User: The target is a MarR family DNA-binding transcriptional regulator from Verrucomicrobiota.

Target sequence: MMPNRRPISKSQYESLAAFRFSLRKFLRFSEEAAGAAGLTPQQHQALLAIKGFPGRDYVTIGELAERLQIKHHSAVGLVDRLVLEKLVQRVASAEDRRCVNIRLTSRGEAVLEELSALHREQLRRIGPELSTLLQGLGQ

Starting nanobody: DVQLVESGGGVVQPGGSLRLSCVASGYISRFFATGWYRQAPGKEREKVAHILLRGFTNYADSAKGRFTISRDESKNTVYLQMNSLRPEDTAAYYCRALDMDNGRTYWGQGTLVTVSS

In silico complex, binder last:
């Protein structure tokens, strides 16, 4: 695809700025909601990565690290803190009892359900605006 | 404009109980989280408890087992039931609400709780 050689229009600058503003507002909302629930943003994303893992609702440490794009030792530390907060638990693998799976506790599922419902509602409110802004940029 | 009005503060002996109320203008269900903070003289404001829109609650360690946050949507009110009060609970208590519609945080003016020995 050949690059568009035309200068960026005023309306395109306005659309890019509005998109970034809407995204920043959504991210601030997400951080405040997680904080109100007693979670860091990374803890919230870890719970979602576990529950939302394709095809199952548990992960290994390595899979969590990959999904969060963090180093393995950072994922170990994150899991340790989540266990301390009683949001996740380590469960021995049925196939190899020396291997450990990470699952949500019922408290972890409850907080994730609450946060997920809040995020779904916020996306429903801002989604049409974001779609309009993206369409404007496709001109 | 959103207004939050706290009440229920006062002077109580150690071991006593108080129930704080926070009445919101408009519908309290517009807030994705409502909660209580406190600030003792010379100290930073600290979280006490939050209740989220679907009822999930979170407490500071200092409040667990003694304080209970609850919500009554029919009265547009959030409560903090404080039991087994201690002198270190003496503070100004502030209601906080986080608005789903515009993402803003609102604060009440505060209600004073004094636990005197």
């Amino acid at each position: 695809m050949m690059p568009n050689r035309r200068p960026i229009s005023k309306s395109q600058y306005e659309s890019l700025a509005a998109f970034r503003f809407s995204l920043r507002k959504f991210l601030r909302f997400s951080e405040e909601a997680a904080g109100a629930a007693g979670l860091t943003p990374q803890q919230h994303q870890a719970l979602l990565a576990i529950k939302g893992f394709p095809g199952r609702d548990y992960v290994t440490i390595g899979e969590l690290a990959e999904r969060l794009q963090i180093k393995h030792h950072s994922a170990v530390g994150l899991v340790d803190r989540l266990v301390l907060e009683k949001l996740v638990q380590r469960v021995a693998s049925a196939e190899d009892r020396r291997c450990v799976n990470i699952r949500l506790t019922s408290r972890g599922e409850a907080v994730l359900e609450e946060l997920s419902a809040l995020h779904r509602e916020q996306l429903r409110r801002i989604g049409p605006e974001l779609s309009t802004l993206l369409q404007g940029l496709g001109q | 404009d959103v207004q939050l009005v706290e009440s229920g503060g006062g002077v109580v002996q150690p071991g006593g109980s108080l129930r704080l109320s926070c009445v919101a203008s408009g519908y309290i269900s517009r807030f994705f989280a409502t909660g209580w903070y406190r600030q003792a003289p010379g100290k930073e404001r600290e979280k006490v408890a939050h209740i989220l829109l679907r009822g999930f609650t979170n407490y500071a360690d200092s409040a667990k087992g003694r304080f209970t946050i609850s919500r009554d949507e029919s009265k547009n009110t959030v409560y903090l039931q404080m039991n087994s009060l201690r002198p270190e609970d003496t503070a100004a208590y502030y209601c906080r609400a986080l608005d789903m519609d515009n993402g803003r945080t609102y604060w009440g003016q505060g209600t004073l709780v004094t636990v005197s020995s």

Expert: All structures and binding outcomes here are computed predictions, not measurements.

User: What does serine in place of the binder's Arg54 do?

Expert: This variant is expected to be a much weaker binder, so the parent sequence stays. Arg54 forms a salt bridge with target Glu113 and rests against Glu114, whereas the variant has no reliable modelled placement. Serine may be too small to cover this stretch of helix.

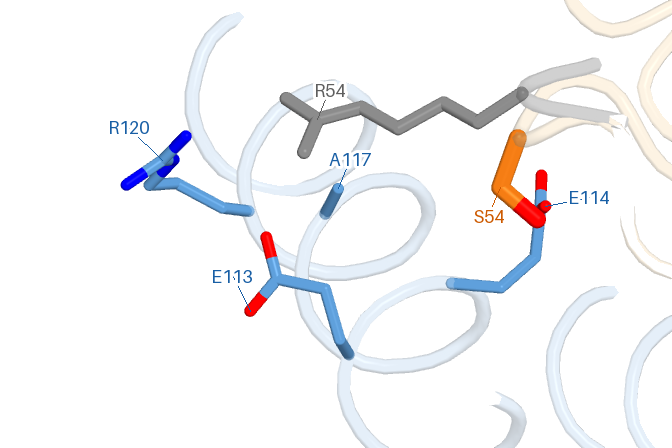
Serine (orange) in place of Arg54 (gray), overlaid on the parent's pose, with target Glu113 and Glu114 (blue). Only one of the repeated predictions is pictured each time, with dashes for its possible hydrogen bonds; the text follows the consensus of the predictions, so the two can differ.

User: And isoleucine in place of Met100?

Expert: Predicted binding is about the same, and the mutation is not kept. Methionine lies against target Glu121 and Arg125, while isoleucine meets Leu118 instead, apparently an even trade.

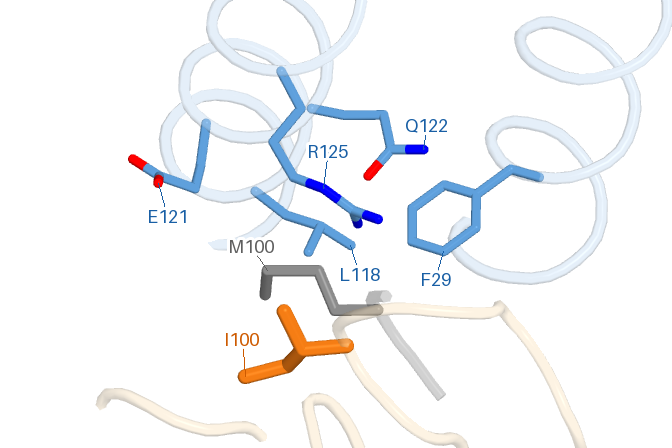
Isoleucine in place of Met100, with target Leu118, Glu121 and Arg125.

User: What about glutamate in place of Phe56?

Expert: A far weaker binder is expected, so Phe56 stays. Its ring covers target Ala37, Arg107, Ala110, Val111 and Glu114. Glutamate gains a salt bridge to Arg107 but keeps only the Val111 packing. A negative charge probably suits this partly nonpolar patch beside Glu114 poorly.

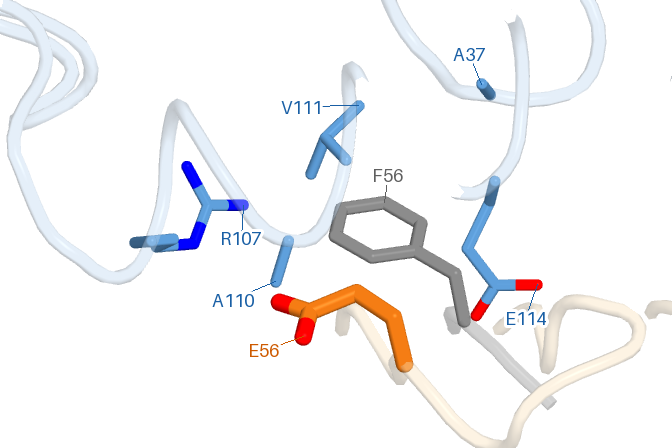
Glutamate in place of Phe56, with target Arg107, Val111 and Glu114.

User: Tryptophan in place of Arg54, histidine in place of Phe56 and alanine in place of Gly103?

Expert: Together they are expected to make a much weaker binder and are dropped. Two residues that grip target Glu114 change at once, while Gly103 has no stable contact to lose. Without a dependable structure, no single mutation can be blamed.

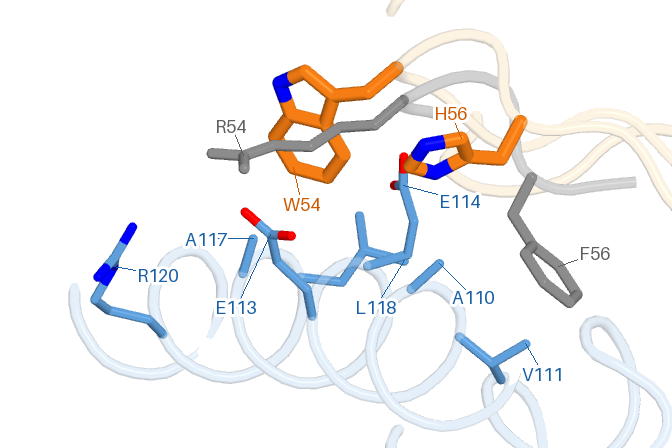
Tryptophan and histidine in place of Arg54 and Phe56, with target Glu113 and Glu114.

User: Leucine in place of Phe32, with tyrosine in place of Phe56?

Expert: The prediction is a far weaker binder, leaving the parent sequence unchanged. Binder Phe32 sits against target Phe29, Glu32, Ala33 and Leu118. Leucine may underfill that space, or tyrosine's hydroxyl may crowd the patch around Val111, but the variant's placement is too uncertain to tell.

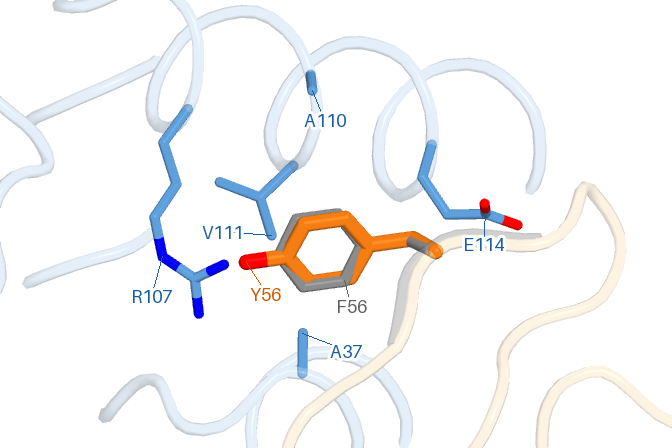
Tyrosine in place of Phe56, overlaid on the parent's pose, with target Ala110 and Val111.

User: Valine in place of Phe56, with isoleucine in place of Thr57?

Expert: This variant is expected to be a stronger binder and becomes the parent sequence. Valine touches less than phenylalanine but retains target Ala110 and Glu114. Position 57, which only grazes target Arg107 as threonine, now hydrogen-bonds to it through the backbone. The pair may seat the CDR2 loop better, though their contributions cannot be separated.

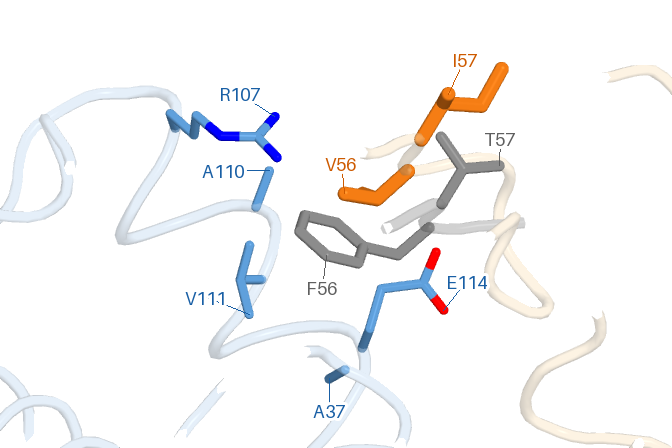
Valine and isoleucine in place of Phe56 and Thr57, with target Arg107, Ala110 and Glu114.

User: How does lysine in place of Arg104 fare?

Expert: No real change in binding is expected, so arginine stays. Neither side chain holds a lasting contact with the target from this CDR3 position.

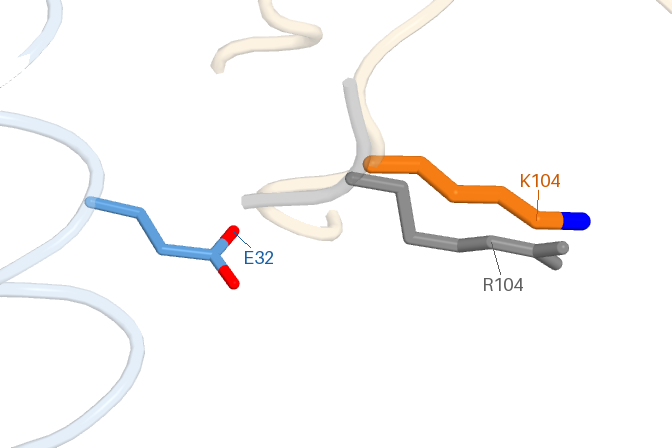
Lysine in place of Arg104, with target Glu32.

User: And tryptophan in place of Leu98?

Expert: A stronger binder is expected, and the mutation joins the parent sequence. Leucine touches target Glu32, Ala33 and Ala36; tryptophan keeps these and reaches Phe29 and Leu118. Its broad ring plausibly buries more nonpolar helix surface, outweighing a few contacts lost elsewhere.

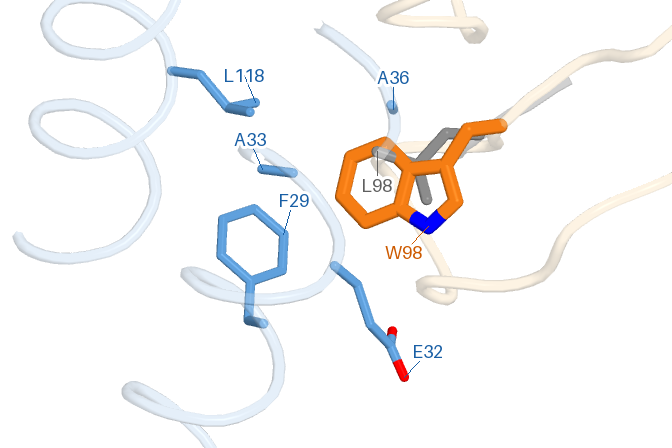
Tryptophan in place of Leu98, with target Phe29, Ala33 and Leu118.

User: Lysine in place of Gly55, tyrosine in place of Ile57 and threonine in place of Asn58?

Expert: This variant is expected to be a much weaker binder and is set aside. In the parent sequence, the Gly55 and Ile57 backbones bond to target Glu114 and Arg107 respectively, and Asn58 skims Arg107. The variant cannot be placed reliably, perhaps because CDR2 loses its shape.

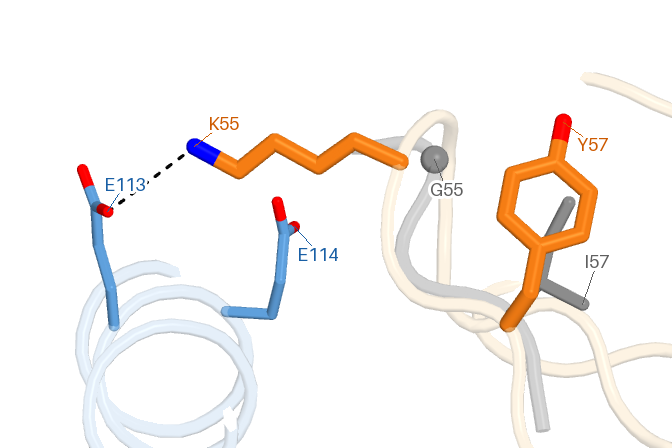
Lysine and tyrosine in place of Gly55 and Ile57, with target Glu113 and Glu114.

User: Leucine in place of Ile57, glutamine in place of Met100 and lysine in place of Gly103?

Expert: Binding is predicted to stay similar, and none is adopted. Leucine preserves the backbone bond to target Arg107, and glutamine touches Leu118 as methionine now does. Lysine reaches target Phe29, but binder Trp98 loses Leu118, possibly offsetting that gain.

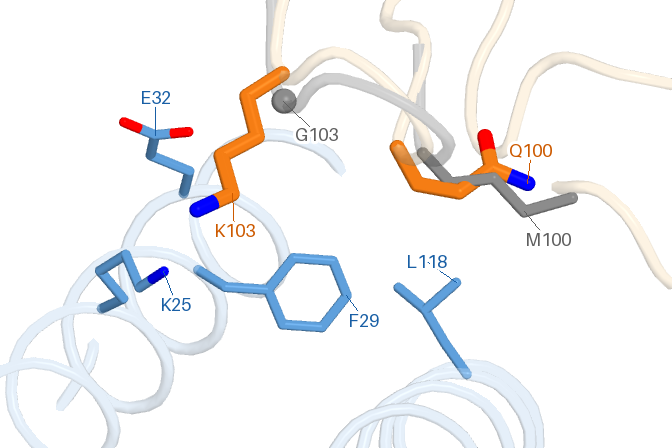
Glutamine and lysine in place of Met100 and Gly103, with target Phe29 and Leu118.

User: Serine in place of Asn58, with asparagine in place of Gly103?

Expert: An equally strong binder is expected, roughly, so the parent sequence stands. Position 58 still only brushes target Arg107. Asn103 meets target Glu32 more fully than glycine does, to no evident benefit.

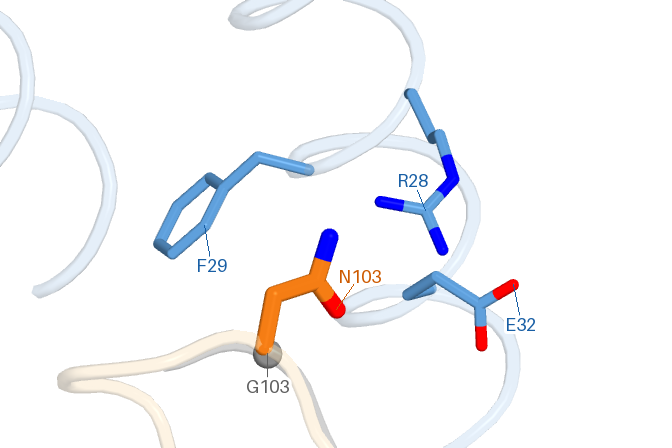
Asparagine in place of Gly103, with target Phe29 and Glu32.

User: What about isoleucine in place of Gly55?

Expert: That alone is expected to give a far weaker binder, so glycine stays. Its backbone bonds to target Glu114, and the variant yields no trustworthy complex. Glycine probably permits a tight turn or close approach that a bulky side chain prevents.

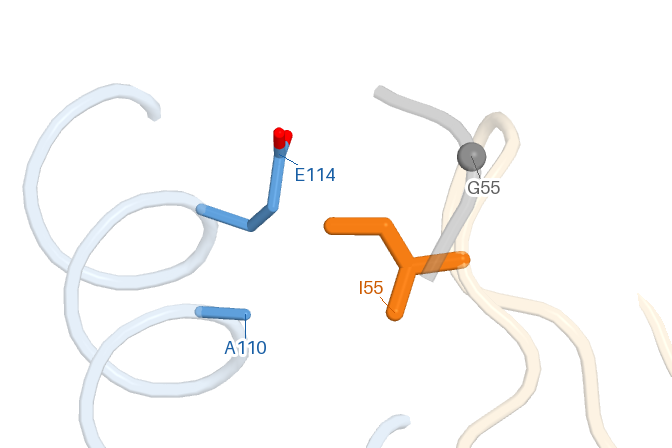
Isoleucine in place of Gly55, with target Ala110 and Glu114.

User: And serine in place of Asn102?

Expert: Predicted binding hardly moves, and the mutation is left out. Neither residue engages the target consistently.

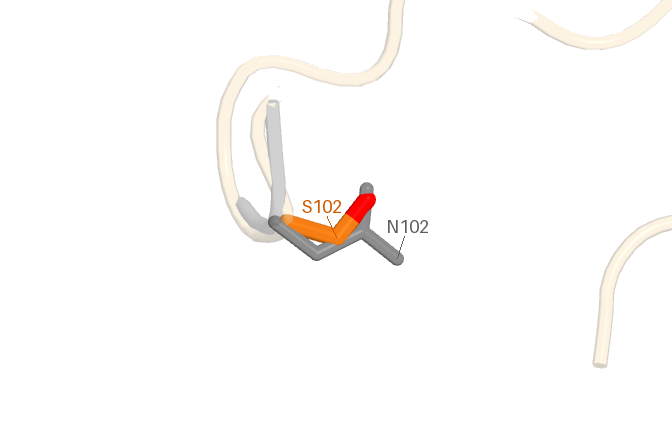
Serine in place of Asn102, with no target residue near enough to show.

User: Leucine in place of Gly55, with isoleucine in place of Val56?

Expert: A much weaker binder is expected, and both are discarded. The parent's backbone bonds to target Glu114 at both positions, while the variant has no convincing placement. Losing glycine is the likelier cause, given the earlier variants, though Ile56 may contribute.

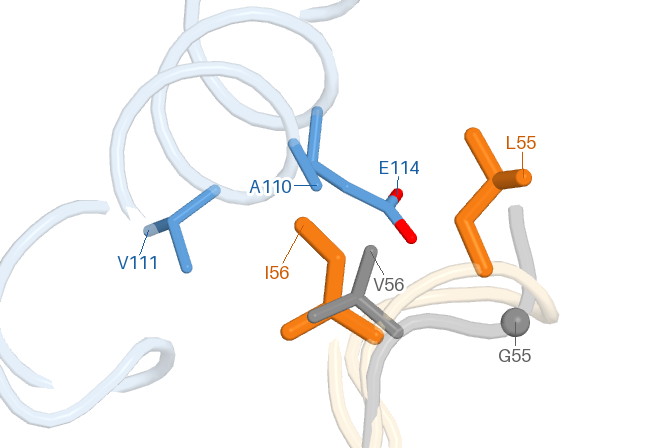
Leucine and isoleucine in place of Gly55 and Val56, overlaid on the parent's pose, with target Ala110 and Glu114.

User: What does phenylalanine in place of Asp101 do?

Expert: The variant is expected to bind about as well and is not retained. Aspartate by now only grazes target Arg125, and phenylalanine finds no steady partner.

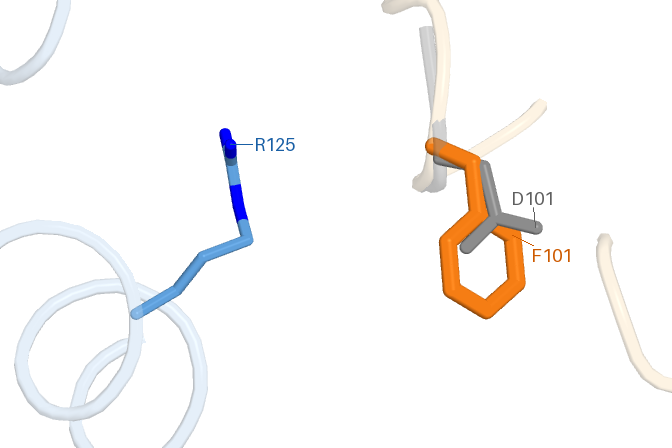
Phenylalanine in place of Asp101, with target Arg125.

User: Arginine in place of Met100, phenylalanine in place of Asp101 and lysine in place of Arg104?

Expert: This combination is expected to be a stronger binder, and all three enter the parent sequence. Arg100 keeps methionine's contact with target Leu118 and adds a salt bridge to Glu121. Phe101 now leans on target Arg125, while Lys104 remains unengaged. Those two are each neutral alone, which points to arginine, though it may need their company.

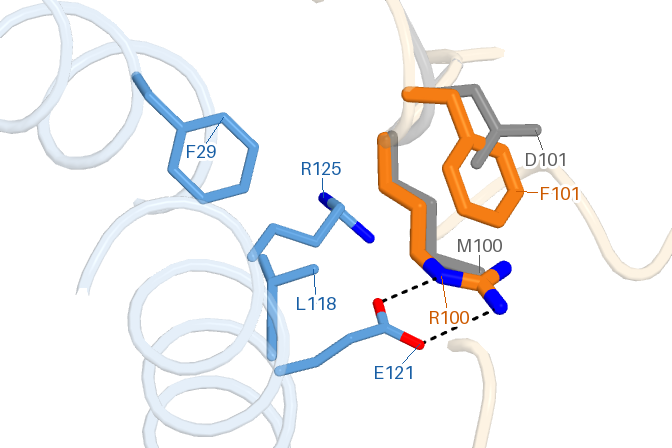
Arginine and phenylalanine in place of Met100 and Asp101, with target Leu118, Glu121 and Arg125.

User: Glutamine in place of Asn58, with lysine in place of Trp98?

Expert: The pair is expected to make a far weaker binder and is rejected. No reliable complex emerges. Since Asn58 hardly touches the target, the likelier cause is swapping the ring that covers target Phe29, Ala33 and Ala36 for a flexible, charged chain.

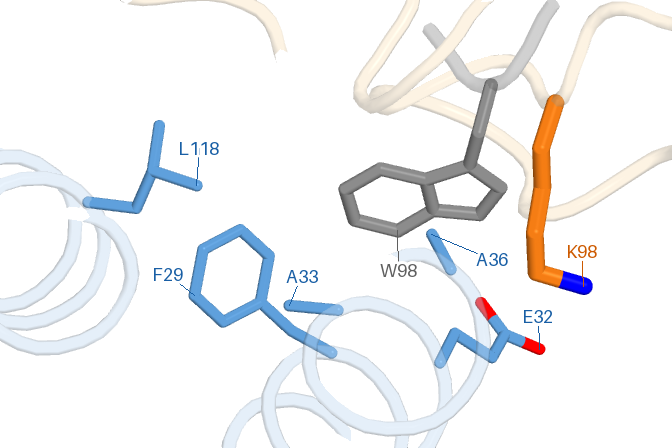
Lysine in place of Trp98, with target Phe29, Ala33 and Ala36.

User: And tryptophan in place of Arg54 on its own?

Expert: Little change in binding is expected, so arginine stays. Tryptophan gives up the salt bridge to target Glu113, but keeps Glu114 and Ala117, adds Leu118 and removes a positive charge near Arg120. Compared with serine in the earlier parent, this suggests bulk matters more here than charge.

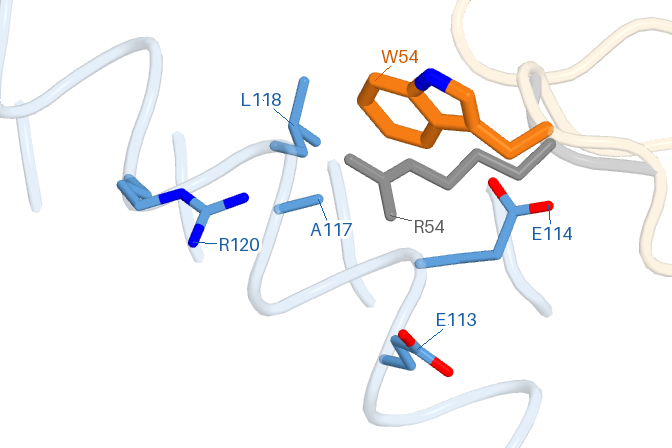
Tryptophan in place of Arg54, with target Glu114, Ala117 and Leu118.

User: Which design is best overall?

Expert: The one carrying Val56, Ile57, Trp98, Arg100, Phe101 and Lys104, which is expected to be a much stronger binder than the starting nanobody.

Its sequence: DVQLVESGGGVVQPGGSLRLSCVASGYISRFFATGWYRQAPGKEREKVAHILLRGVINYADSAKGRFTISRDESKNTVYLQMNSLRPEDTAAYYCRAWDRFNGKTYWGQGTLVTVSS

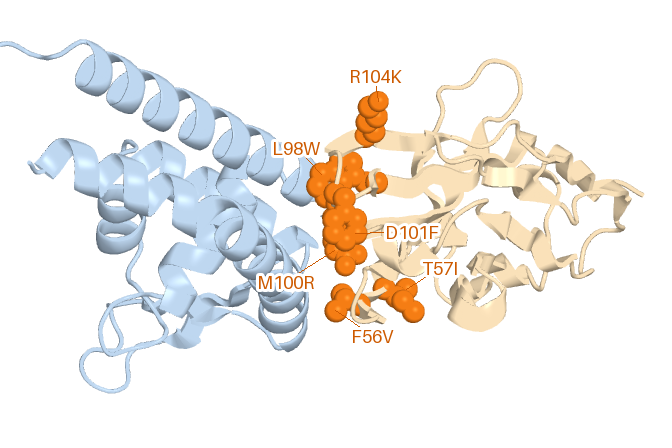
The final complex, with the target pale blue, the binder pale orange and the mutated side chains as orange spheres.

User: What does this target want from a binder?

Expert: The predictions favor a CDR2 whose backbone, from positions 53 to 56, hydrogen-bonds to target Glu114. That goes with a large side chain at 54, glycine at 55, and valine at 56 paired with isoleucine at 57.

They also favor aromatic cover on the target's helices, with binder Trp98 over target Phe29, Ala33 and Ala36, and binder Phe32 against Leu115 and Leu118. Arginine at 100 with phenylalanine at 101 appears to suit target Glu121 and Arg125, while binder positions 102 to 104 seem tolerant.

The modelled results argue against bulk at 55, a small residue at 54, negative charge at 56 and probably lysine at 98. A new salt bridge is no guarantee: it accompanies a predicted gain at 100, where packing is preserved, and a large loss at 56, where packing is sacrificed.